User: The target is a VOC family protein from Pseudomonadota: MEFHQGRLIDHVHLRVRDLDASREFYQAVLGALGRRFTHEGEDFFASDELYVDAADRYESRVHLAFQAADHDAVERFYEAGLAHGGRDNGVPGERNYHPGYYACFLLDPDGNNIEAVYHGPTKRSADEIVVEG

The starting antibody Fv, numbered sequentially along each chain: VH: EVQLQESGPSLVKPSQTLSLTCSVTGDLNLFYARSWIRKFPGNKLEYMGYIDAFGKTYYHPSLKSRISITRDTSKNQYYLQLNSVTTEDTATYYCARGNMKYWGQGTSVTVSS VL: DIVLTQSPATLSVTPGDSVSLSCRASQSVRAVLHWYQQKSHESPRLLIKYASTLASGIPSRFSGSGSGTDFTLSINSVETEDFGMYFCQQLYSSTKTFGGGTKLEIK

Predicted complex (target, then binder):
């Protein structure tokens, strides 16, 4: 039988202690997934649903998972993060969540738990929401 | 298929600079780091350093005063430069992809007068 | 600086024997350790990644275990093509240190 996952979250806003450290980390790990920042400036960076800027009142503490296209992408994500300010929180490997679940975990510069996951072969029924102005 | 191939001189005189090239074919993914490793006589392996997709380098502390790793992404090549060589730098030199799955064939370099 | 100590330095066996090779780290490398085989005049071949994951194309008679500081590579029923050098490598720190190697040779 097939499992369906919808998209509920419109966007995520991370508030970080050191924006330059986070920029280096996220540029590397998202680049390993074939993703680039969609917008950035001196005071922020963003990639699709993810927006990151410097903390002013609080720092975010979260677990986020990013989709990877295959095993190699999960491994590239892990190695890139280790080289760019991340810390190991789970080497690339199979997980018992469902058959074919292959993932790694890193702590970002702030200590957020950042995952890359490949679910095995999947189908995507819709790619994006198009907003017209 | 991914292939890595080392090229450069097989004989270098002491005090000179060793320069090697790693040519990559079949791998258009630029998000891997590229590593240099050498094997000494006696079967000891030494990780020398890397350059990653963003140009960040790491050099082993014992080499950091003498080593340079660079790249030309348009040619899909990366380069090792080791200055002021001695006979102790005689080794087989390998390039490898950052996940260590793909290695070149190795190139033997002798440092002698 | 993380030192990897492999033992034994040489292991003499008959094809069909099962063997275990040891790699010990001077400090924890968690599970970020790879194992390689290198035969004469060949490049190293990745056998085991991340302590226990079998690399693509590697026979199932190879397996890895351990975490932290103590790691083991096991070969169940050694075949004639398995003779050669075996190395561990930690990738937990930037130094990415190799062990000194274990030579697996025919008895």
């Amino acid at each position: 039988m097939e499992f369906h996952q919808g998209r509920l979250i419109d966007h995520v806003h991370l508030r970080v202690r050191d924006l330059d450290a986070s920029r280096e980390f996220y540029q590397a790990v998202l680049g390993a997934l074939g993703r680039r920042f969609t917008h950035e400036g001196e005071d922020f960076f963003a990639s699709d649903e993810l927006y990151v800027d410097a903390a002013d009142r609080y720092e975010s503490r979260v677990h986020l998972a990013f989709q990877a296209a295959d095993h190699d992408a999960v491994e590239r994500f892990y190695e890139a993060g280790l080289a760019h300010g991340g810390r190991d929180n789970g080497v690339p490997g199979e997980r018992n969540y469902h058959p074919g679940y292959y993932a790694c975990f890193l702590l970002d510069p702030d200590g957020n738990n950042i995952e890359a996951v490949y679910h095995g072969p999947t189908k995507r029924s819709a790619d994006e929401i198009v907003v017209e102005g | 298929e991914v292939q890595l191939q080392e090229s450069g001189p097989s004989l270098v005189k002491p005090s000179q600079t060793l320069s090697l090239t790693c040519s990559v074919t079949g791998d258009l993914n630029l998000f891997y780091a590229r590593s240099w490793i050498r094997k000494f006589p006696g079967n000891k392996l030494e990780y020398m350093g890397y350059i990653d997709a963003f140009g960040k380098t790491y050099y082993h502390p014992s080499l950091k005063s003498r080593i340079s790793i660079t790249r030309d992404t348009s040619k899909n090549q990366y380069y090792l430069q080791l200055n002021s060589v001695t006979t102790e730098d005689t080794a087989t030199y390998y390039c490898a992809r950052g996940n260590m799955k793909y290695w070149g064939q190795g190139t033997s370099v002798t440092v002698s007068s | 600086d993380i030192v990897l100590t492999q033992s034994p330095a040489t292991l003499s066996v008959t094809p069909g024997d099962s063997v275990s090779l040891s790699c010990r780290a001077s400090q924890s490398v968690r599970a970020v350790l790879h194992w390689y085989q290198q035969k004469s005049h060949e490049s190293p071949r990745l056998l085991i990644k991340y302590a226990s994951t079998l690399a693509s194309g590697i026979p199932s008679r190879f397996s890895g275990s351990g975490s932290g500081t103590d790691f083991t590579l096991s070969i169940n029923s050694v075949e004639t093509e398995d003779f050669g050098m075996y190395f561990c490598q930690q990738l937990y720190s930037s130094t990415k240190t190799f062990g000194g190697g274990t030579k697996l040779e025919i008895k």

Expert: All structures and binding effects here are computed rather than measured.

User: In the first trial, is binding enhanced by VH N99H with VL Y50M?

Expert: No, predicted binding is essentially unaltered, though the pose changes. In CDR-L2, Met50 keeps tyrosine's packing against target Tyr78, Val91 and Pro92, but loses the Glu75 contact and Glu79 hydrogen bond. In CDR-H3, Asn99 grazed those glutamates, whereas His99 meets target Asp88. The starting design remains the current lead.

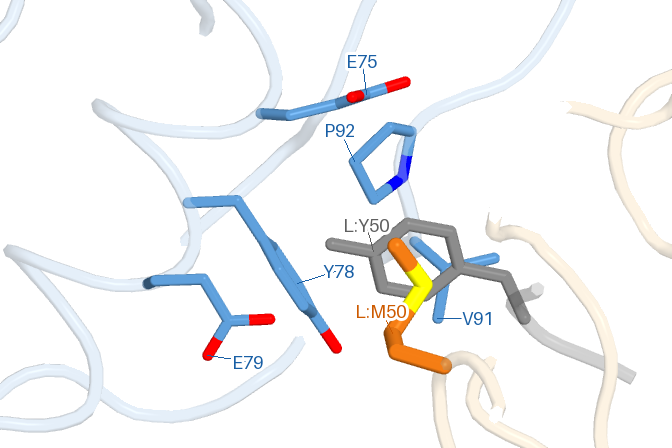
VL Y50M near target Tyr78, Val91 and Pro92, with the old side chain gray, the new orange and target residues blue. Dashes in these pictures mark polar contacts in a single prediction; the text counts only contacts that most of the models share.

User: Any binding penalty from VH Y50W with VL Y50W?

Expert: Yes, a large predicted penalty, with no reliable pose. VH Tyr50 only brushes target Ala83, while VL Tyr50 nestles between a target helix and loop. Tryptophan may be too bulky at either site.

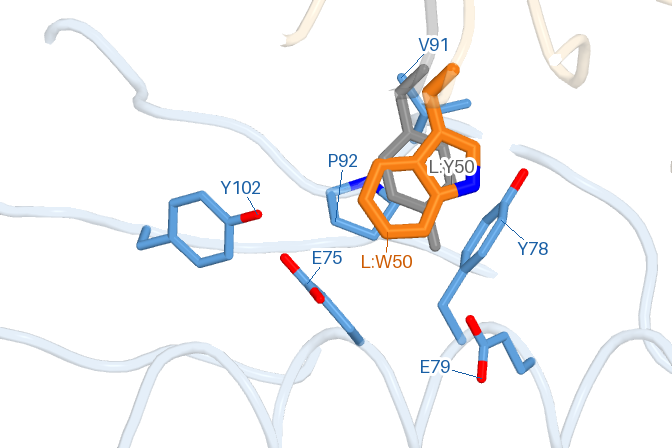
VL Y50W near target Glu75, Tyr78 and Val91.

User: VL V32K with VL S94G: good idea or bad idea?

Expert: Bad idea; predicted binding drops sharply and the pose is uncertain. Val32 in CDR-L1 rests against target Tyr78, where a long, charged lysine may fit poorly. Ser94 has no lasting contact, but glycine could loosen CDR-L3.

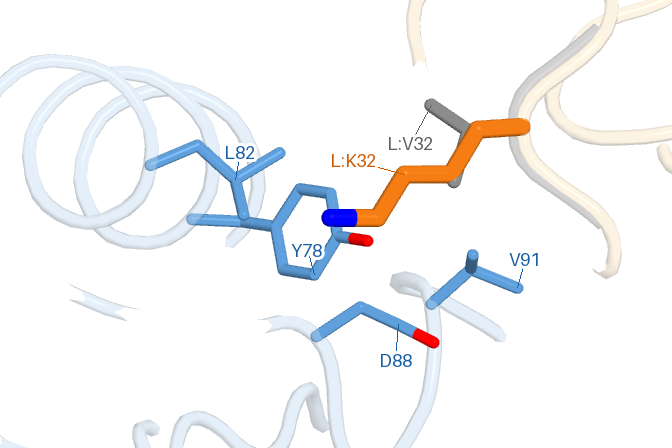
VL V32K, overlaid on the earlier pose, near target Tyr78 and Val91.

User: Would VH Y50L with VL Y50K hurt the binder's grip?

Expert: Yes, it is predicted to weaken greatly, leaving no clear pose. Despite nearby target glutamates, lysine may be a poor replacement for the VL ring against Tyr78, Val91 and Pro92. The VH substitution could also contribute.

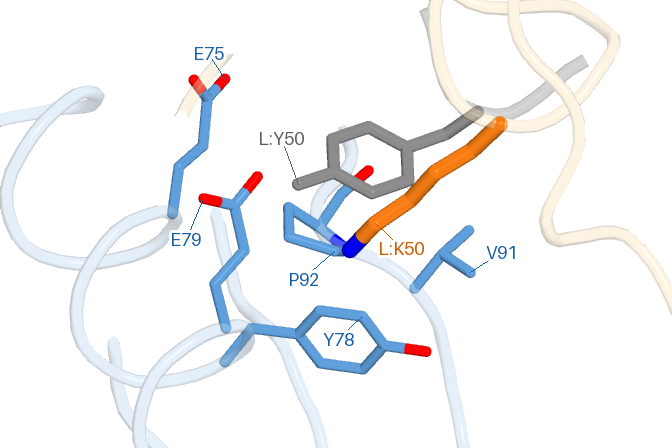
VL Y50K, overlaid on the earlier pose, near target Glu75, Tyr78 and Glu79.

User: Is binding enhanced by VL R30K with VL Y92N?

Expert: No, it is greatly diminished in the prediction, with no dependable pose. Arg30 in CDR-L1 forms a salt bridge with Asp88 on a target strand, which Tyr92 skims. Lysine preserves the charge, so charge alone seems insufficient for this pair.

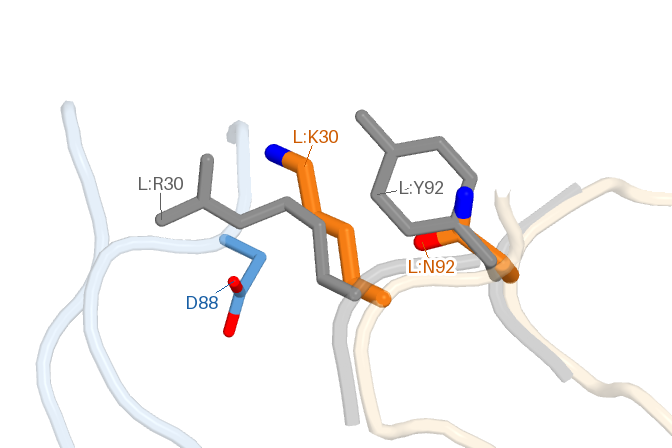
VL R30K and Y92N near target Asp88.

User: Any penalty from VH Y32K with VL Y50H?

Expert: Yes, a heavy predicted penalty, and the pose is unresolved. Tyr32 in CDR-H1 leans on target Arg76, which could repel lysine. VL histidine also offers the Tyr78 patch a smaller, more polar ring.

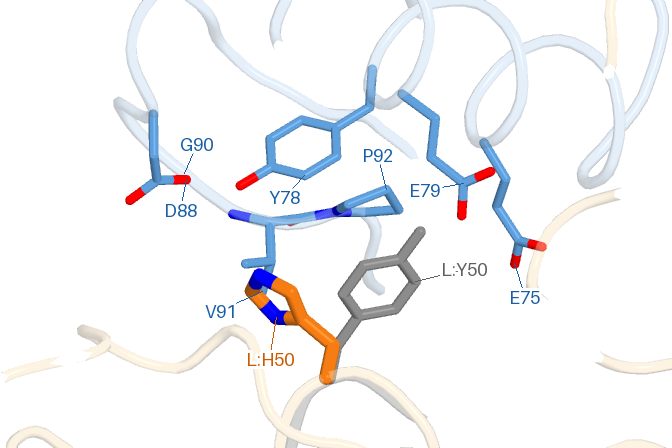
VL Y50H, overlaid on the earlier pose, near target Tyr78, Val91 and Pro92.

User: VH F31H with VH Y32L: good or bad for binding?

Expert: Bad; predicted affinity falls steeply, without a trustworthy pose. Phe31 covers target Gly31 and Ala32, and Tyr32 lies against Arg76. These helical surfaces may favor broad rings over polar histidine or branched leucine.

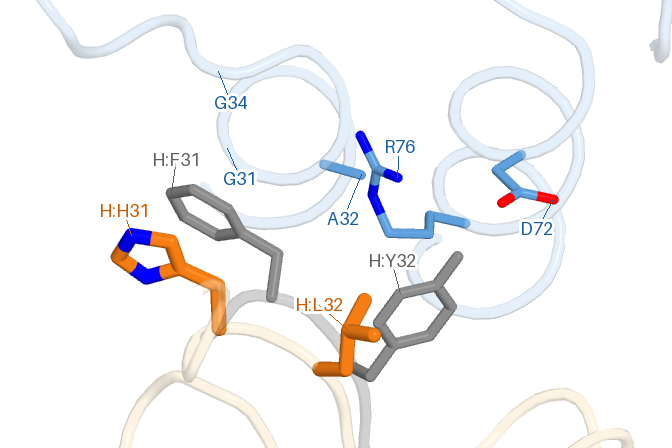
VH F31H and Y32L, overlaid on the earlier pose, near target Gly31, Ala32 and Arg76.

User: Would VH N99S with VL V32R hurt the grip?

Expert: Yes, severely in the prediction, and no convincing pose emerges. Asn99 only grazes target Glu75 and Glu79, so I suspect the large arginine replacing valine beside target Tyr78, though neither substitution is isolated.

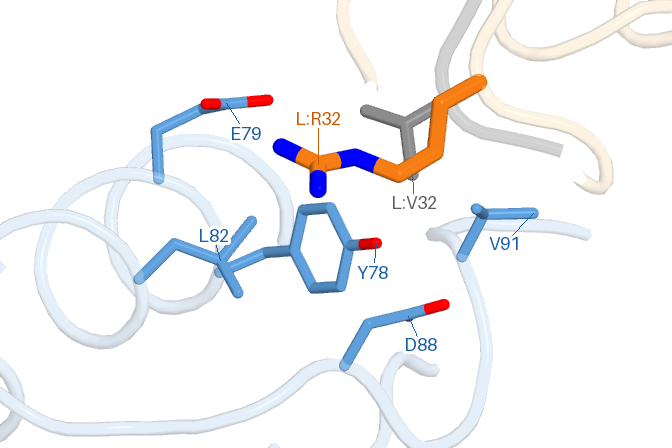
VL V32R near target Tyr78, Leu82 and Val91.

User: Is binding enhanced by VH K56S with VL L91M?

Expert: No, predicted binding is much diminished and the pose is unclear. Lys56 in CDR-H2 forms a salt bridge with target Glu24, hydrogen-bonds to the Ala83 backbone and lies against His84. Serine lacks that reach and charge, probably a greater loss than Leu91's faint contact with target Leu82.

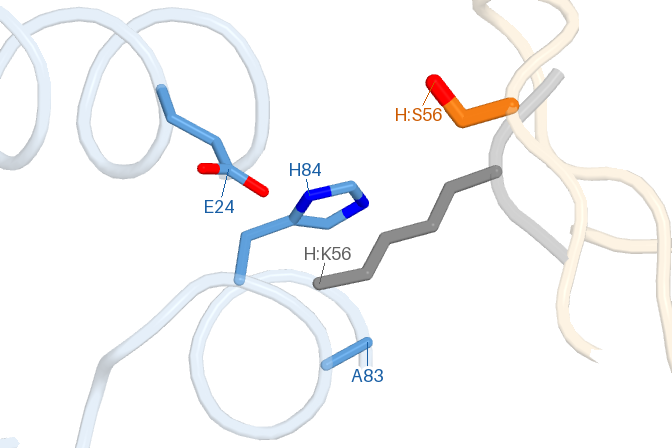
VH K56S near target Glu24, Ala83 and His84.

User: Any penalty from VH L30E with VH Y58F?

Expert: None; it's a predicted bonus, and this becomes the current lead. Neither position, in CDR-H1 and CDR-H2 respectively, touches the target steadily before or after, so contacts don't explain the gain.

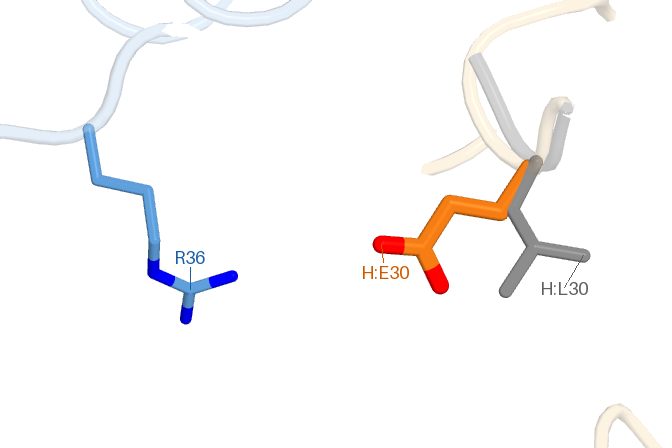
VH L30E near target Arg36.

User: VH R97H with VL A31W: good idea or bad?

Expert: Bad idea; predicted binding falls far below the current lead's, with no settled pose. Histidine likely gives up Arg97's salt bridge from CDR-H3 to target Asp72, while tryptophan may crowd the spot where little Ala31 meets target Val91.

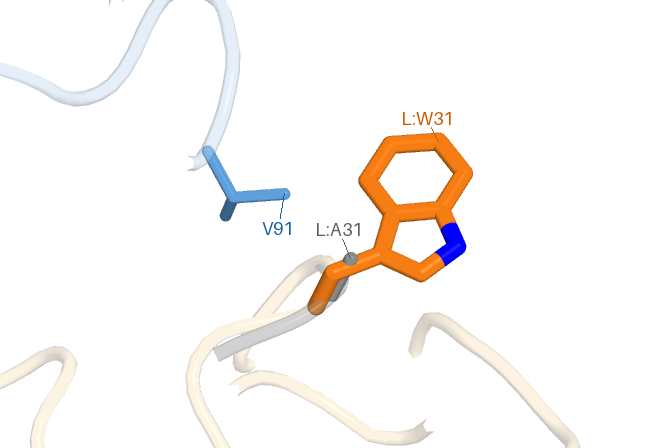
VL A31W near target Val91.

User: Would VH F31I with VH G98K hurt the grip?

Expert: Yes, it is predicted to weaken. Isoleucine keeps target Ala32 and reaches Arg76 but leaves Gly31. Lys98 forms a salt bridge with target Asp72, where glycine merely brushed Glu79. An added charge pair evidently doesn't guarantee a net gain.

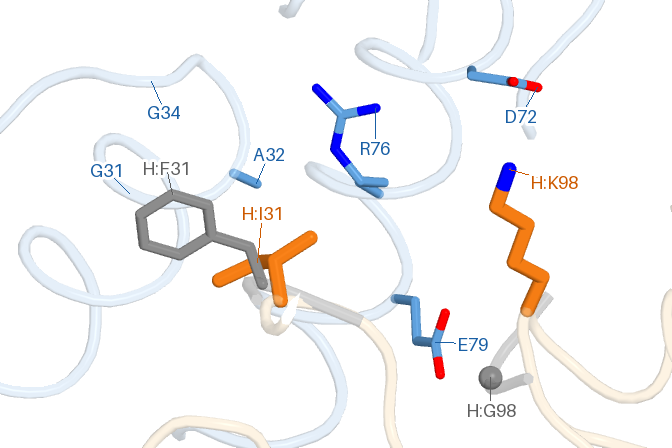
VH F31I and G98K near target Gly31, Ala32, Asp72 and Arg76.

User: Is binding enhanced by VH N29D with VL V32L?

Expert: No, predicted binding is sharply diminished, with no credible pose. Asn29 in CDR-H1 touches target Arg76, which should welcome aspartate. That hints that even leucine is too large beside target Tyr78, although aspartate could instead disturb its own loop.

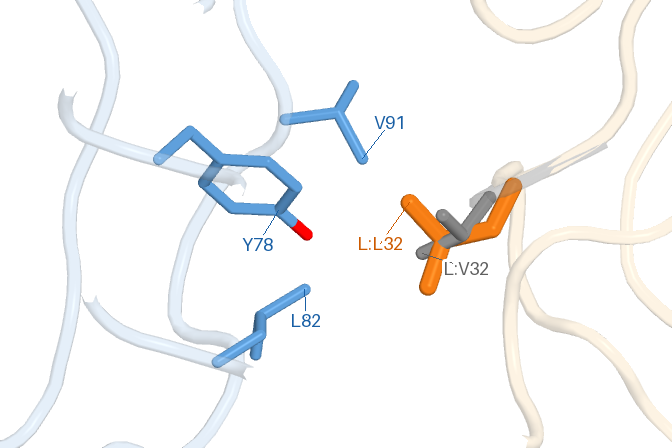
VL V32L near target Tyr78, Leu82 and Val91.

User: Any penalty from VH Y32W with VL R30N?

Expert: None; it's a large predicted bonus, making this the current lead. Tyr32 hydrogen-bonded to target Asp72 and touched Arg76; tryptophan packs against both. Asn30 replaces the salt bridge to target Asp88 with a hydrogen bond, and VH Asn99 gains one to Glu75. The broader ring may cover the helix better, but either substitution could drive the gain.

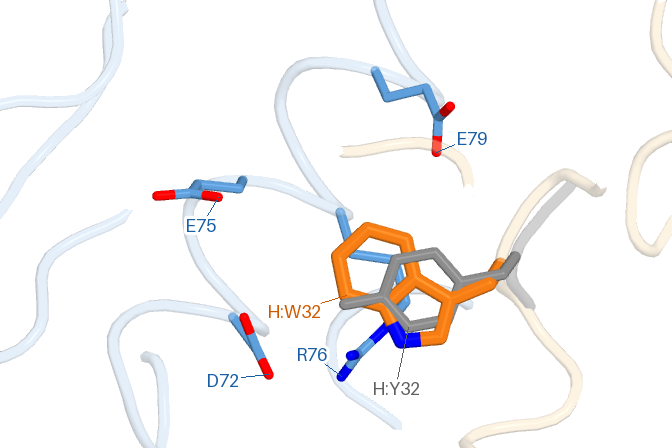
VH Y32W near target Asp72, Glu75 and Arg76.

User: VH F31Y with VL Y50F: good or bad?

Expert: Neither, really. Predicted binding holds steady, so the current lead stays. Tyr31 keeps target Gly31, adds Ala32 and Arg76, and hydrogen-bonds to Arg36. Phe50 preserves tyrosine's packing. The VH Ala33 backbone gains a hydrogen bond to target Glu79, perhaps offset by VH Asn99 losing one to Asp72.

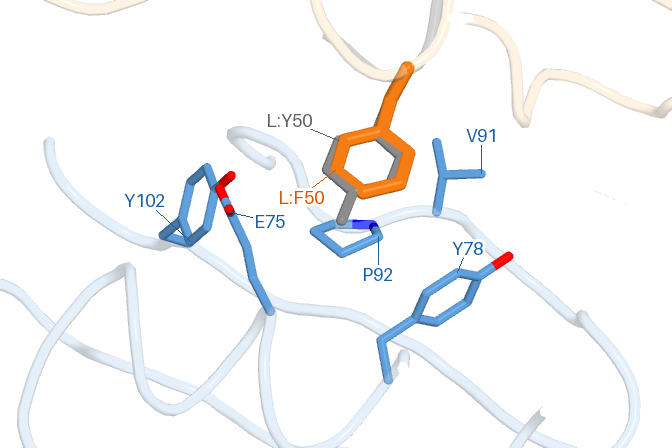
VL Y50F near target Glu75, Tyr78, Val91 and Pro92.

User: Would VH F31I with VL Y50F hurt the grip?

Expert: Yes, predicted binding weakens. Phe50 again keeps its contacts, but Ile31 trades target Gly31 for Arg76, which VH Asn29 stops touching. Only VH position 31 differs from the previous trial, suggesting that a flat ring suits this helix better than a branched side chain.

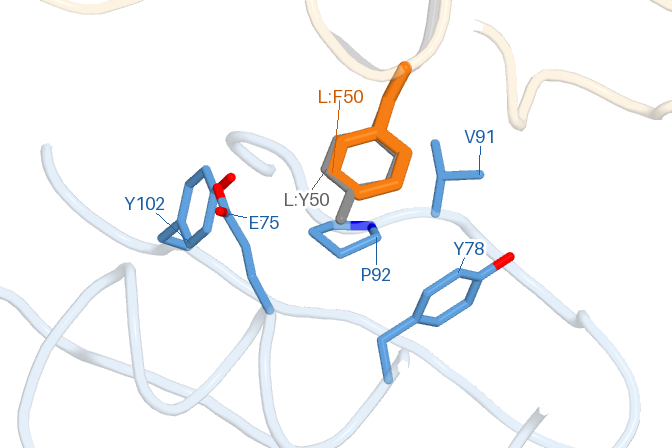
VL Y50F beside target Tyr78, Val91 and Pro92.

User: Is binding enhanced by VH R97K with VL Y92L?

Expert: Yes, predicted binding is enhanced, and this becomes the current lead. Lys97 gives up the salt bridge to target Asp72, and VH Asn99 loses its hydrogen bond there. Leu92 skims target Asp88, as tyrosine did, and now Leu82. Meanwhile, VH Asn29 hydrogen-bonds to Arg76, VH Phe31 regains Ala32, and the VH Ala33 backbone hydrogen-bonds to Glu79. The benefit may come indirectly, from CDR-H1 seating better.

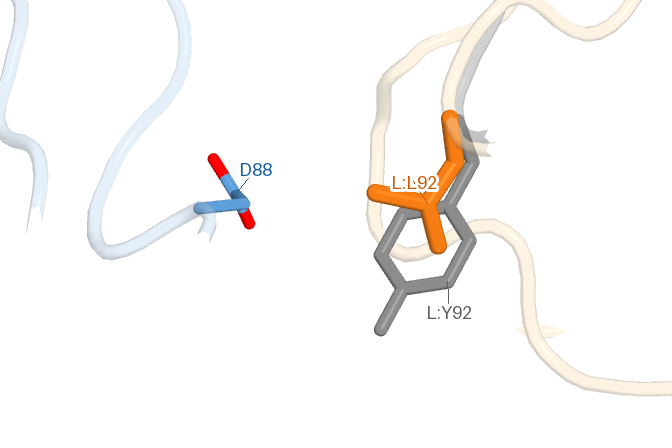
VL Y92L near target Asp88.

User: Which design is best overall?

Expert: That last one, carrying VH L30E, Y32W, Y58F and R97K with VL R30N and Y92L. It has a confidently modelled interface and far better predicted binding than the start: VH: EVQLQESGPSLVKPSQTLSLTCSVTGDLNEFWARSWIRKFPGNKLEYMGYIDAFGKTFYHPSLKSRISITRDTSKNQYYLQLNSVTTEDTATYYCAKGNMKYWGQGTSVTVSS VL: DIVLTQSPATLSVTPGDSVSLSCRASQSVNAVLHWYQQKSHESPRLLIKYASTLASGIPSRFSGSGSGTDFTLSINSVETEDFGMYFCQQLLSSTKTFGGGTKLEIK

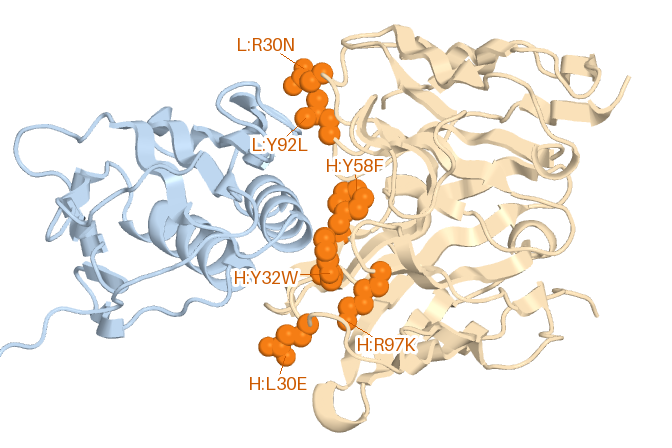
The final complex, with the target pale blue, the binder pale orange and side chains that differ from the start as orange spheres.

User: What does this target want from a binder?

Expert: The predictions favor aromatic rings against its helices: tryptophan at VH 32 over target Asp72, Glu75 and Arg76, and phenylalanine or tyrosine at VH 31 over Gly31 and Ala32. VH Phe54 covers target Gln27 and Ala28, though it is never varied. The target's Tyr78, Val91 and Pro92 patch suits tyrosine at VL 50, appears to tolerate phenylalanine or methionine, and seems to prefer small neighbors, VL Ala31 and Val32.

Polar partners complete the modelled interface. VH Lys56 and framework VL Lys49 pair with target Glu24 and Glu75 respectively. Hydrogen bonds link VH Asn29 to Arg76, VH Asp52 to His84, VH Asn99 to Glu75 and VL Asn30 to Asp88. Salt bridges to Asp72 and Asp88 appear dispensable.

Since every trial pairs substitutions, most individual preferences are inferences. With that caveat, the predictions favor avoiding larger side chains at VL 31 and 32, lysine, histidine or tryptophan at VL 50, loss of the rings at VH 31 and 32, and shortening of VH Lys56.